Minibinder design against bacterial ribosome-recycling factor

The target is bacterial ribosome-recycling factor: MDPNQVVQDAKTKLAAAVEHYHEQLKTLRTGRANAAMLEGVMVEAYGQQMPLNQVSNVIAPEAQLLQITPFDPNNLEAITTAIRSNASLGLNPSDDGHVIRIPIPALTEERRREIAKQLSAKQEEAMISVRNIRHQAIDAIDKAKKDKDIGEDDAKRLTTQVEDAMQSTRTSIEAATKEKEADIMKV

The starting minibinder is: GELSIEERREVRRVAMPFDDALARGRRDDDSEEARRAAKRALAEILARKYGEEAYRLALRLLGL

Modelled complex:
């Protein structure tokens, strides 16, 4: 493999590992109200199924409260029904005739501890994946040097580029972890 | 036994920089066997302090 392509392939794989970690973090419910919790909710409106965000405005005015304002007041009951009937959400919406309010249960201490364990495990897997990507790239550069495809100075330069990308990747994973930890603690 | 979250963090804090240093410090005369032996020695130190689960975690972090 072209040694310069090795560095670009490593950067691509490192970016994919960070994206995968972000997706894994989405599976960890934190107990803090977030409009994204209702992502994917479909509402029966105008004779068809419509995404919630096409029929309403969803905000989190407080940490334990979601508020939904239908664009069309006639959709109030349909929106409430769509959320209440979604068993995977486990939410109990109520309305005042104008807006729908959804209380978000606070995390118990036991549940918070379990989420923290899962977060730690996901971070470990992300770090192991990143380590393997870095080492594969470094091994390829070392092989190219031993094969005389590149000189010592070029090998050192390319290795530094991999290490810089690796450090940036670790920083991104650590930042995402700290943000998620803060979300867990805010409940 | 099972590692606490804090013990897992400490294993990572020790093993990851060690693995990084071995990757950066590669020389033409370094053998793969010597690097693997150094990694196992570190994992054994962590195992004596934190137990068998720390050993397994350290091996994964070190690529063994």
């Amino acid at each position: 493999m072209d040694p310069n392509q090795v560095v670009q392939d490593a950067k691509t794989k490192l970016a994919a590992a960070v994206e995968h970690y972000h997706e894994q973090l989405k599976t960890l419910r934190t107990g803090r109200a977030n409009a994204a919790m209702l992502e994917g909710v479909m509402v029966e409106a105008y004779g068809q199924q419509m995404p919630l965000n096409q029929v309403s405005n969803v905000i989190a005015p407080e940490a334990q409260l979601l508020q939904i304002t239908p664009f069309d007041p006639n959709n109030l009951e349909a929106i409430t029904t769509a959320i209440r009937s979604n068993a995977s959400l486990g939410l109990n919406p109520s309305d005042d005739g104008h807006v729908i309010r959804i209380p978000i249960p606070a995390l118990t201490e036991e549940r918070r501890r379990e989420i923290a364990k899962q977060l730690s495990a996901k971070q470990e897997e992300a770090m192991i994946s990143v380590r393997n990507i870095r080492h594969q790239a470094i091994d390829a550069i070392d092989k190219a040097k031993k094969d005389k495809d590149i000189g010592e100075d070029d090998a050192k330069r390319l290795t530094t580029q991999v290490e810089d990308a690796m450090q940036s990747t670790r920083t991104s994973i650590e930042a995402a972890t700290k943000e998620k930890e803060a979300d867990i603690m805010k409940v | 036994g099972e590692l606490s979250i804090e013990e897992r963090r400490e294993v990572r804090r020790v093993a990851m920089p060690f693995d990084d240093a071995l990757a950066r410090g590669r020389r033409d005369d370094d053998s793969e066997e010597a690097r693997r032996a150094a990694k196992r020695a570190l994992a054994e130190i962590l195992a004596r302090k934190y137990g068998e689960e720390a050993y397994r975690l350290a091996l994964r972090l070190l690529g063994l």

All structures, and all effects of mutations on binding, are computed rather than measured.

Round 1 makes the mutation I5V, and according to the prediction the variant binds far worse than the starting design. In binder helix 1, I5 rests against target A116 and K117. Valine is one carbon shorter and may not reach them well, though the variant cannot be placed reliably on the target.

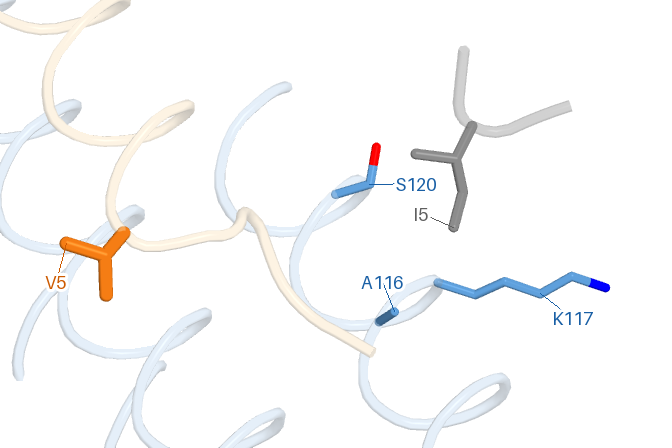
I5V overlaid on the earlier pose, with the old side chain gray, the new one orange and target A116, K117 and S120 blue. Each close-up shows one of several predicted models, with close polar atoms joined by dashes; the text counts only contacts that most of the models share.

With R8V and R12K in round 2, predicted binding goes down sharply. Both helix 1 arginines lie against target E124 and form salt bridges with it. Valine removes a charge and lysine offers fewer hydrogen bonds, so either could be responsible for the lack of a convincing complex.

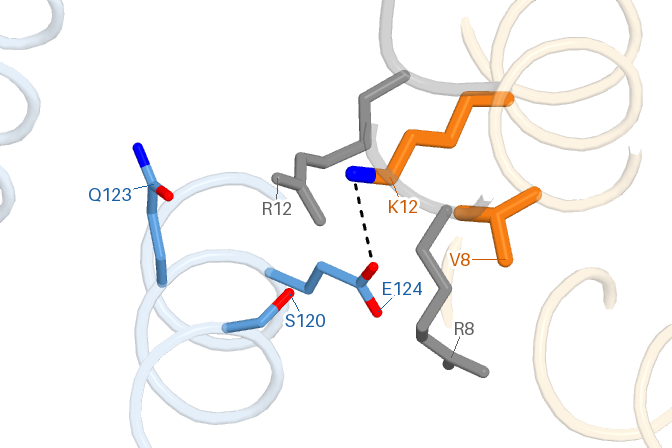
R8V and R12K beside target S120, Q123 and E124.

Round 3 modifies the binder through I5M and R12E, and its modelled affinity falls steeply. No dependable binding mode emerges. Methionine replaces the branched side chain at target A116 and K117, while glutamate puts a negative charge where R12 paired with target E124. Repulsion is a plausible cause, but the mutations are not tested apart.

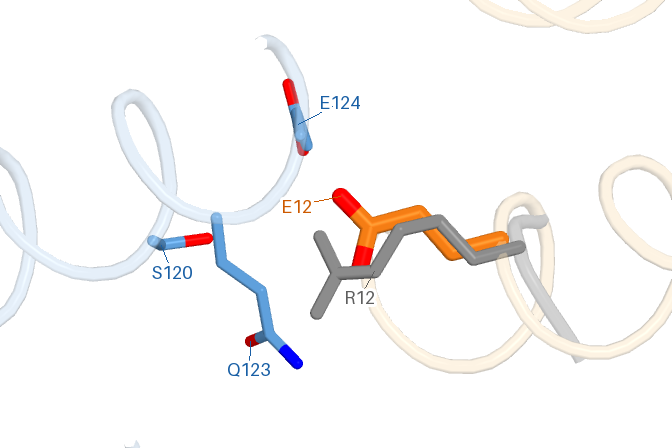
R12E overlaid on the earlier pose, with target S120, Q123 and E124.

Round 4 sets R60Y and L62Q against the running best: predicted binding is much weaker. In binder helix 3, R60 pairs with target E125 and leans on target I128, while the L62 backbone hydrogen-bonds to target R131. Tyrosine cannot keep the salt bridge, which may matter, but the new contacts are too uncertain to read.

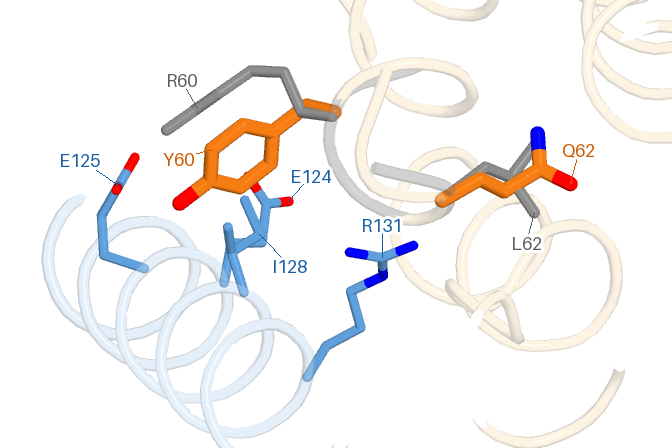
R60Y and L62Q overlaid on the earlier pose, with target E124, E125, I128 and R131.

Round 5 tries I5L and M16I in helix 1; binding rises, per the model. L5 keeps the contact with target A116 and K117. I16 stays on target M127 but no longer reaches target R170, and binder R26 loses its salt bridge to target D139. The contacts do not explain the gain, though one of the new hydrophobic shapes may fit more snugly. This variant becomes the running best.

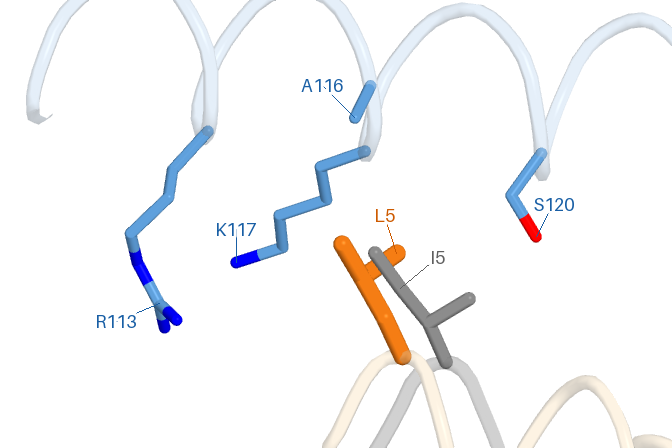
I5L beside target R113, A116, K117 and S120.

Under L57R and L62E in round 6, interaction with the target is expected to be strongly disfavoured. Binder L57 sits against target E124, and the L62 backbone bonds to target R131. Although the new charges look complementary, no credible complex results. Replacing two leucines with charged residues may disturb the packing of helix 3.

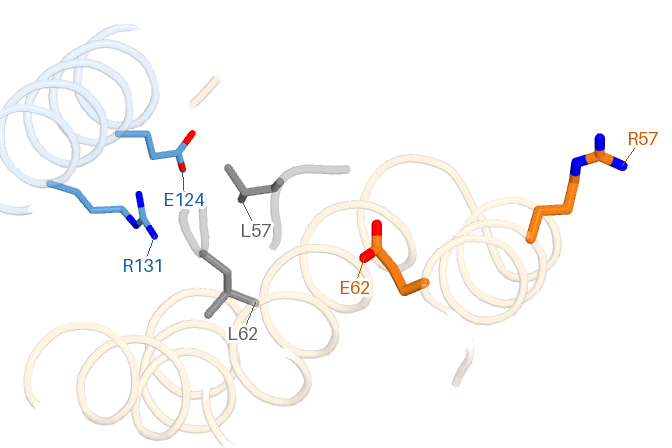
L57R and L62E overlaid on the earlier pose, with target E124 and R131.

In round 7, the variant with R8K and D19N is predicted to bind far worse than the running best. Binder R8 pairs with target E124, and D19, further along helix 1, with target R131 and R134. Lysine reshapes one charged group and asparagine neutralises the other, possibly loosening both sites. The binder's placement becomes uncertain.

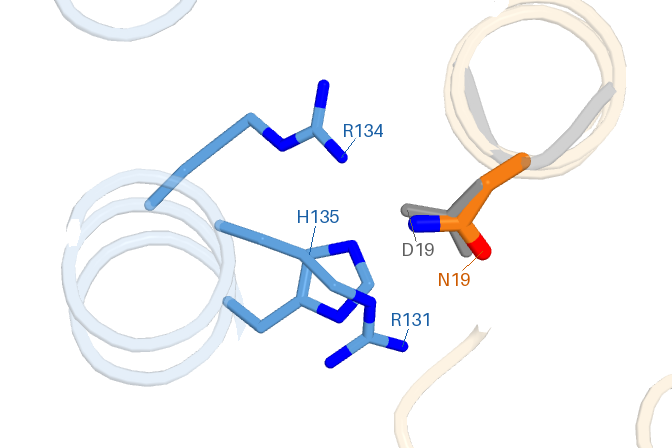
D19N overlaid on the earlier pose, with target R131, R134 and H135.

With E2R and L5F in round 8, computed binding goes down a long way. At loop position 2, a salt bridge to target K117 gives way to neighbouring positive charges. F5 only grazes target A116 and S120, and binder L61 leaves target I128. Repulsion and a poorly fitting ring may both contribute.

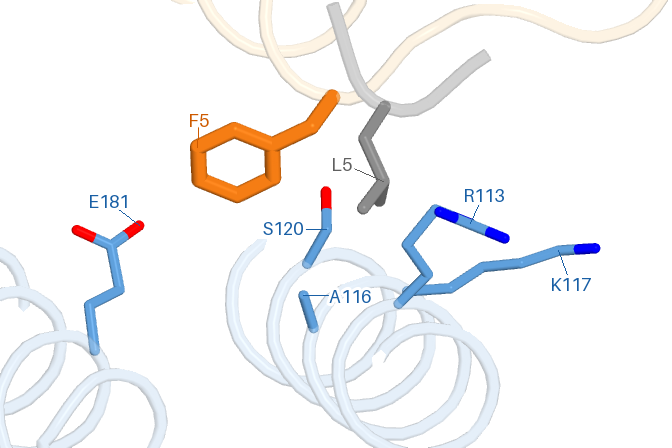
L5F beside target R113, A116, K117, S120 and E181.

Round 9 modifies the binder through R8K alone, and its predicted affinity falls steeply. The positive charge that paired with target E124 remains, yet the binder finds no well-defined position. This suggests that the site needs arginine's reach or its broad guanidinium group. R8K could therefore account for round 7, leaving the effect of D19N unknown.

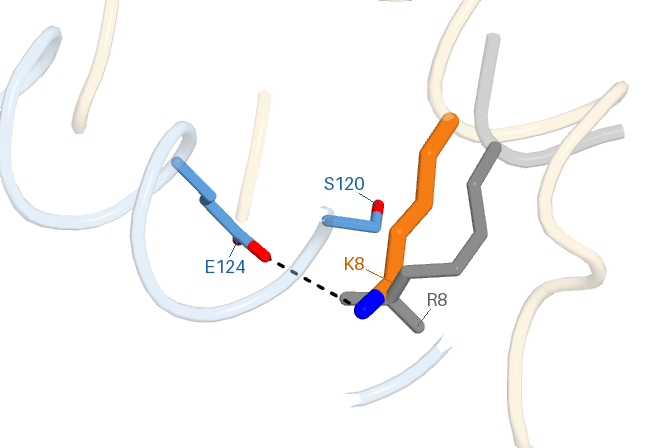
R8K beside target S120 and E124.

Round 10 compares D19H and R27N with the running best: modelled binding is much weaker. D19 pairs with target R131 and R134, while binder loop residue R27 lies on target I138 and pairs with target D139 and D142. Both replacements are largely neutral, so lost salt bridges are a likely cause, though there is no trustworthy complex to inspect.

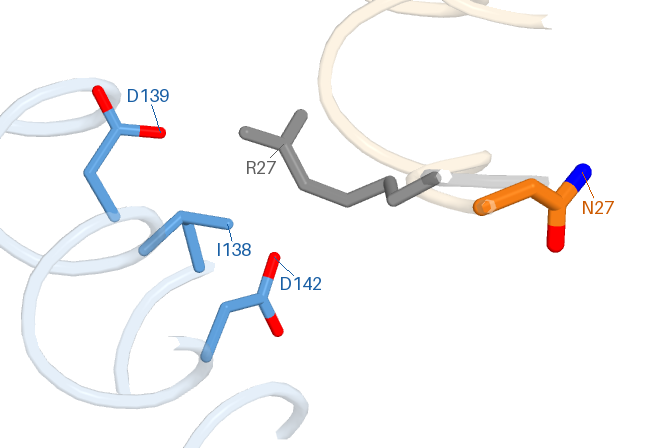
R27N overlaid on the earlier pose, with target I138, D139 and D142.

Round 11 tries A23M and L62M; binding rises, per the model. In helix 1, A23 hardly reaches the target, whereas M23 nestles against target R134, H135 and I138. The backbone hydrogen bond at binder position 62 moves from target R131 to H135. The binder also shifts, bringing its I16 and D20 onto target R131 and separating its E2 from target K117. Filling the space at position 23 plausibly helps, but neither mutation is isolated. Both are carried forward.

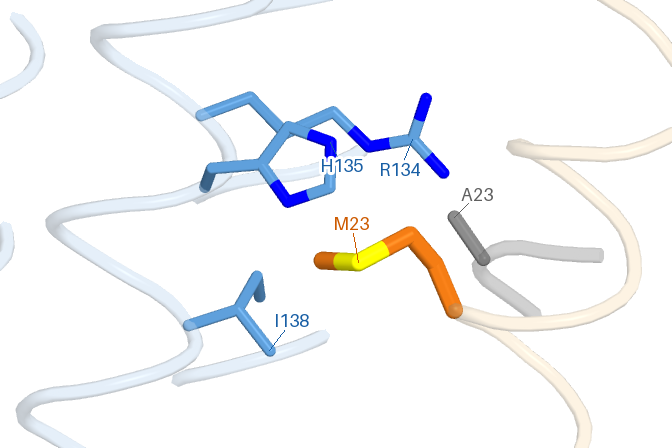
A23M beside target R134, H135 and I138.

Under D28A and L57Y in round 12, the interaction is predicted to be strongly disfavoured. Y57 keeps the contact with target E124 and adds a hydrogen bond, but loop residue 28 loses its salt bridge to target K145. Binder L5, M23 and R26 also lose touch with target K117, R134 and D139, respectively. The new bond apparently cannot offset these losses.

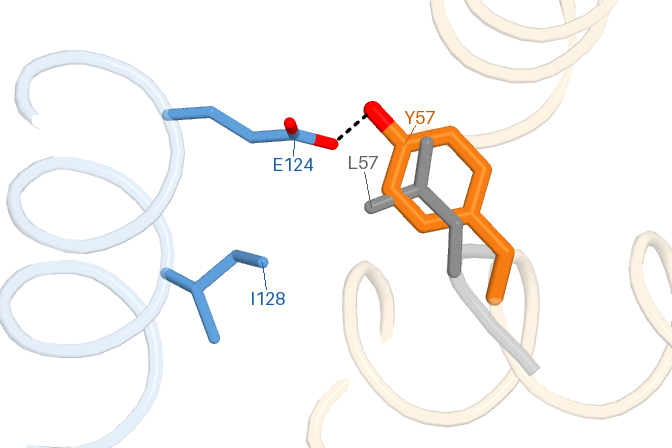
L57Y beside target E124 and I128.

In round 13, the G25A variant is predicted to bind better than the running best. Neither residue makes a lasting target contact, but alanine favours helices and may steady the end of helix 1. Binder R12, I16 and D20 gain contacts with target S120, M127 and R170, respectively, while some contacts with target R131 and H135 disappear. G25A is kept.

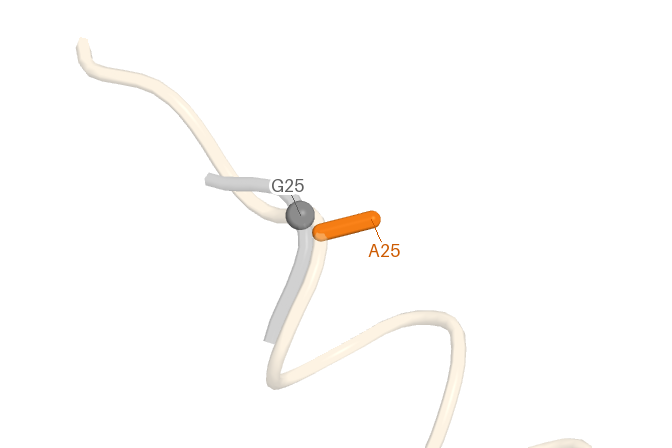
G25A, with no target residue close enough to draw.

With S4T and R24D in round 14, predicted binding stays about where it is. Loop position 4 has no stable target contact before or after. R24D removes a helix 1 positive charge near target R134, but the aspartate finds no steady partner, which may explain the lack of benefit. Neither mutation is kept.

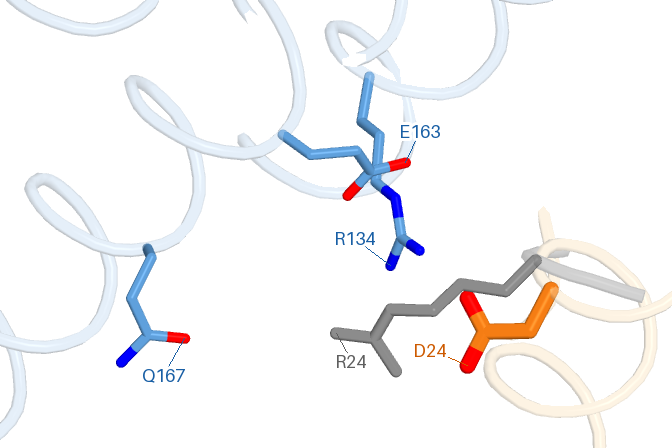
R24D beside target R134, E163 and Q167.

Round 15 modifies the binder through D19E and D29E, and its computed affinity holds roughly steady. E19 keeps the salt bridge to target R131 and adds one to target R134, while loop position 29 stays uninvolved. Binder D20 and D28 come near the like charges of target E163 and E152, perhaps cancelling the gain. The running best is unchanged.

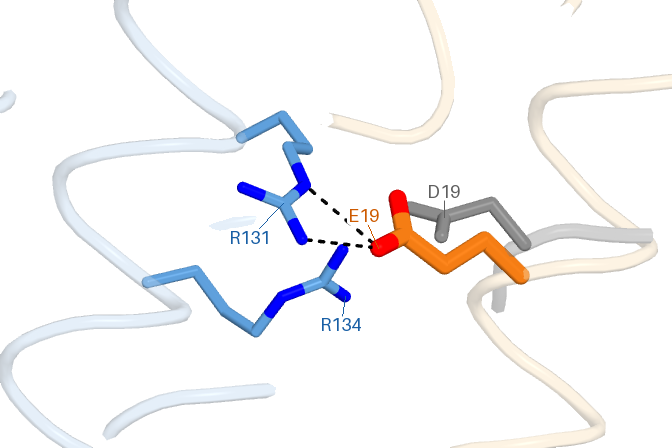
D19E beside target R131 and R134.

Round 16 sets R13K and R27H against the running best: predicted binding is about equivalent. Position 13 in helix 1 and position 27 in the loop have no persistent target contact before or after, R27 having already lost its earlier ones. That probably explains the tolerance, and neither mutation is retained.

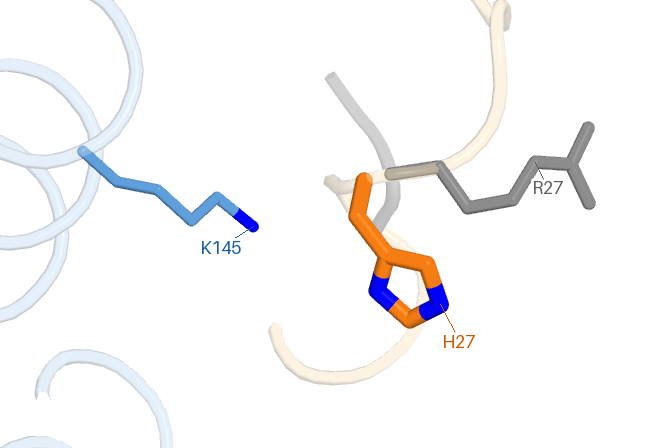
R27H beside target K145.

Round 17 tries the loop mutations E2D and R26D; binding holds about steady, per the model. D2 still pairs with target K117. Position 26 loses its salt bridges to target D139 and D142, and binder D28 parts from target K145, but binder R27 picks up target D139 and may compensate. The variant is not adopted.

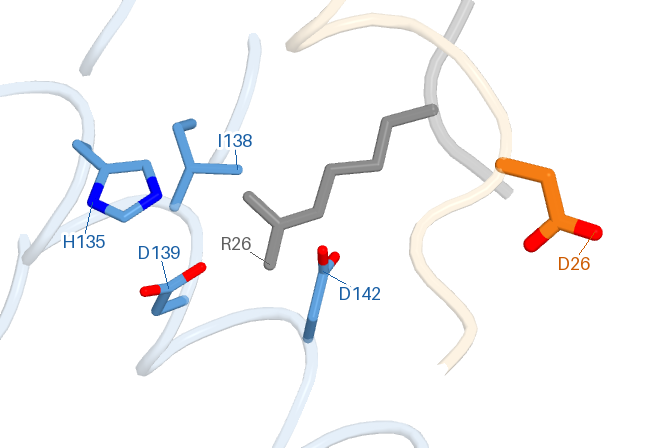
R26D beside target H135, I138, D139 and D142.

The best design overall comes from round 13, carries I5L, M16I, A23M, G25A and L62M, and is predicted to bind far better than the start: GELSLEERREVRRVAIPFDDALMRARRDDDSEEARRAAKRALAEILARKYGEEAYRLALRLMGL

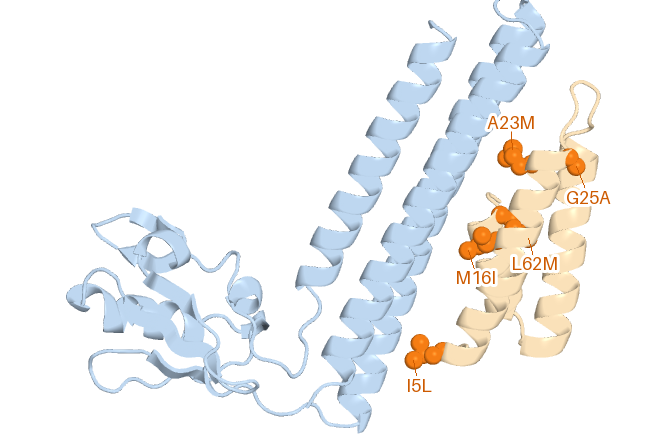
The final complex, with the target pale blue, the binder pale orange and side chains that differ from the start as orange spheres.

The predictions favour a binder whose helix 1 matches the target's charges. That means arginines at positions 8 and 12 facing target E124, and acidic residues at 19 and 20 facing target R131, R134 and R170. The evidence is clearest for R8, while position 19 appears to accept either aspartate or glutamate. The favoured hydrophobic residues, each introduced alongside another mutation, are L5 on target A116 and K117, I16 on target M127, and M23 on target R134, H135 and I138. Alanine is preferred to glycine at 25. Helix 3 supports the interface with L57 on target E124, R60 on target E125 and I128, and the M62 backbone on target R131.

The predictions argue directly against valine at binder position 5 and lysine at 8. From paired mutations, they also caution against reversing the charge at 2 or 12, neutralising 19 or 60, placing aromatic rings at 5 or 57, and putting polar or charged residues at 57 or 62. Binder positions 4, 13, 24, 26, 27 and 29 appear more forgiving in the final design.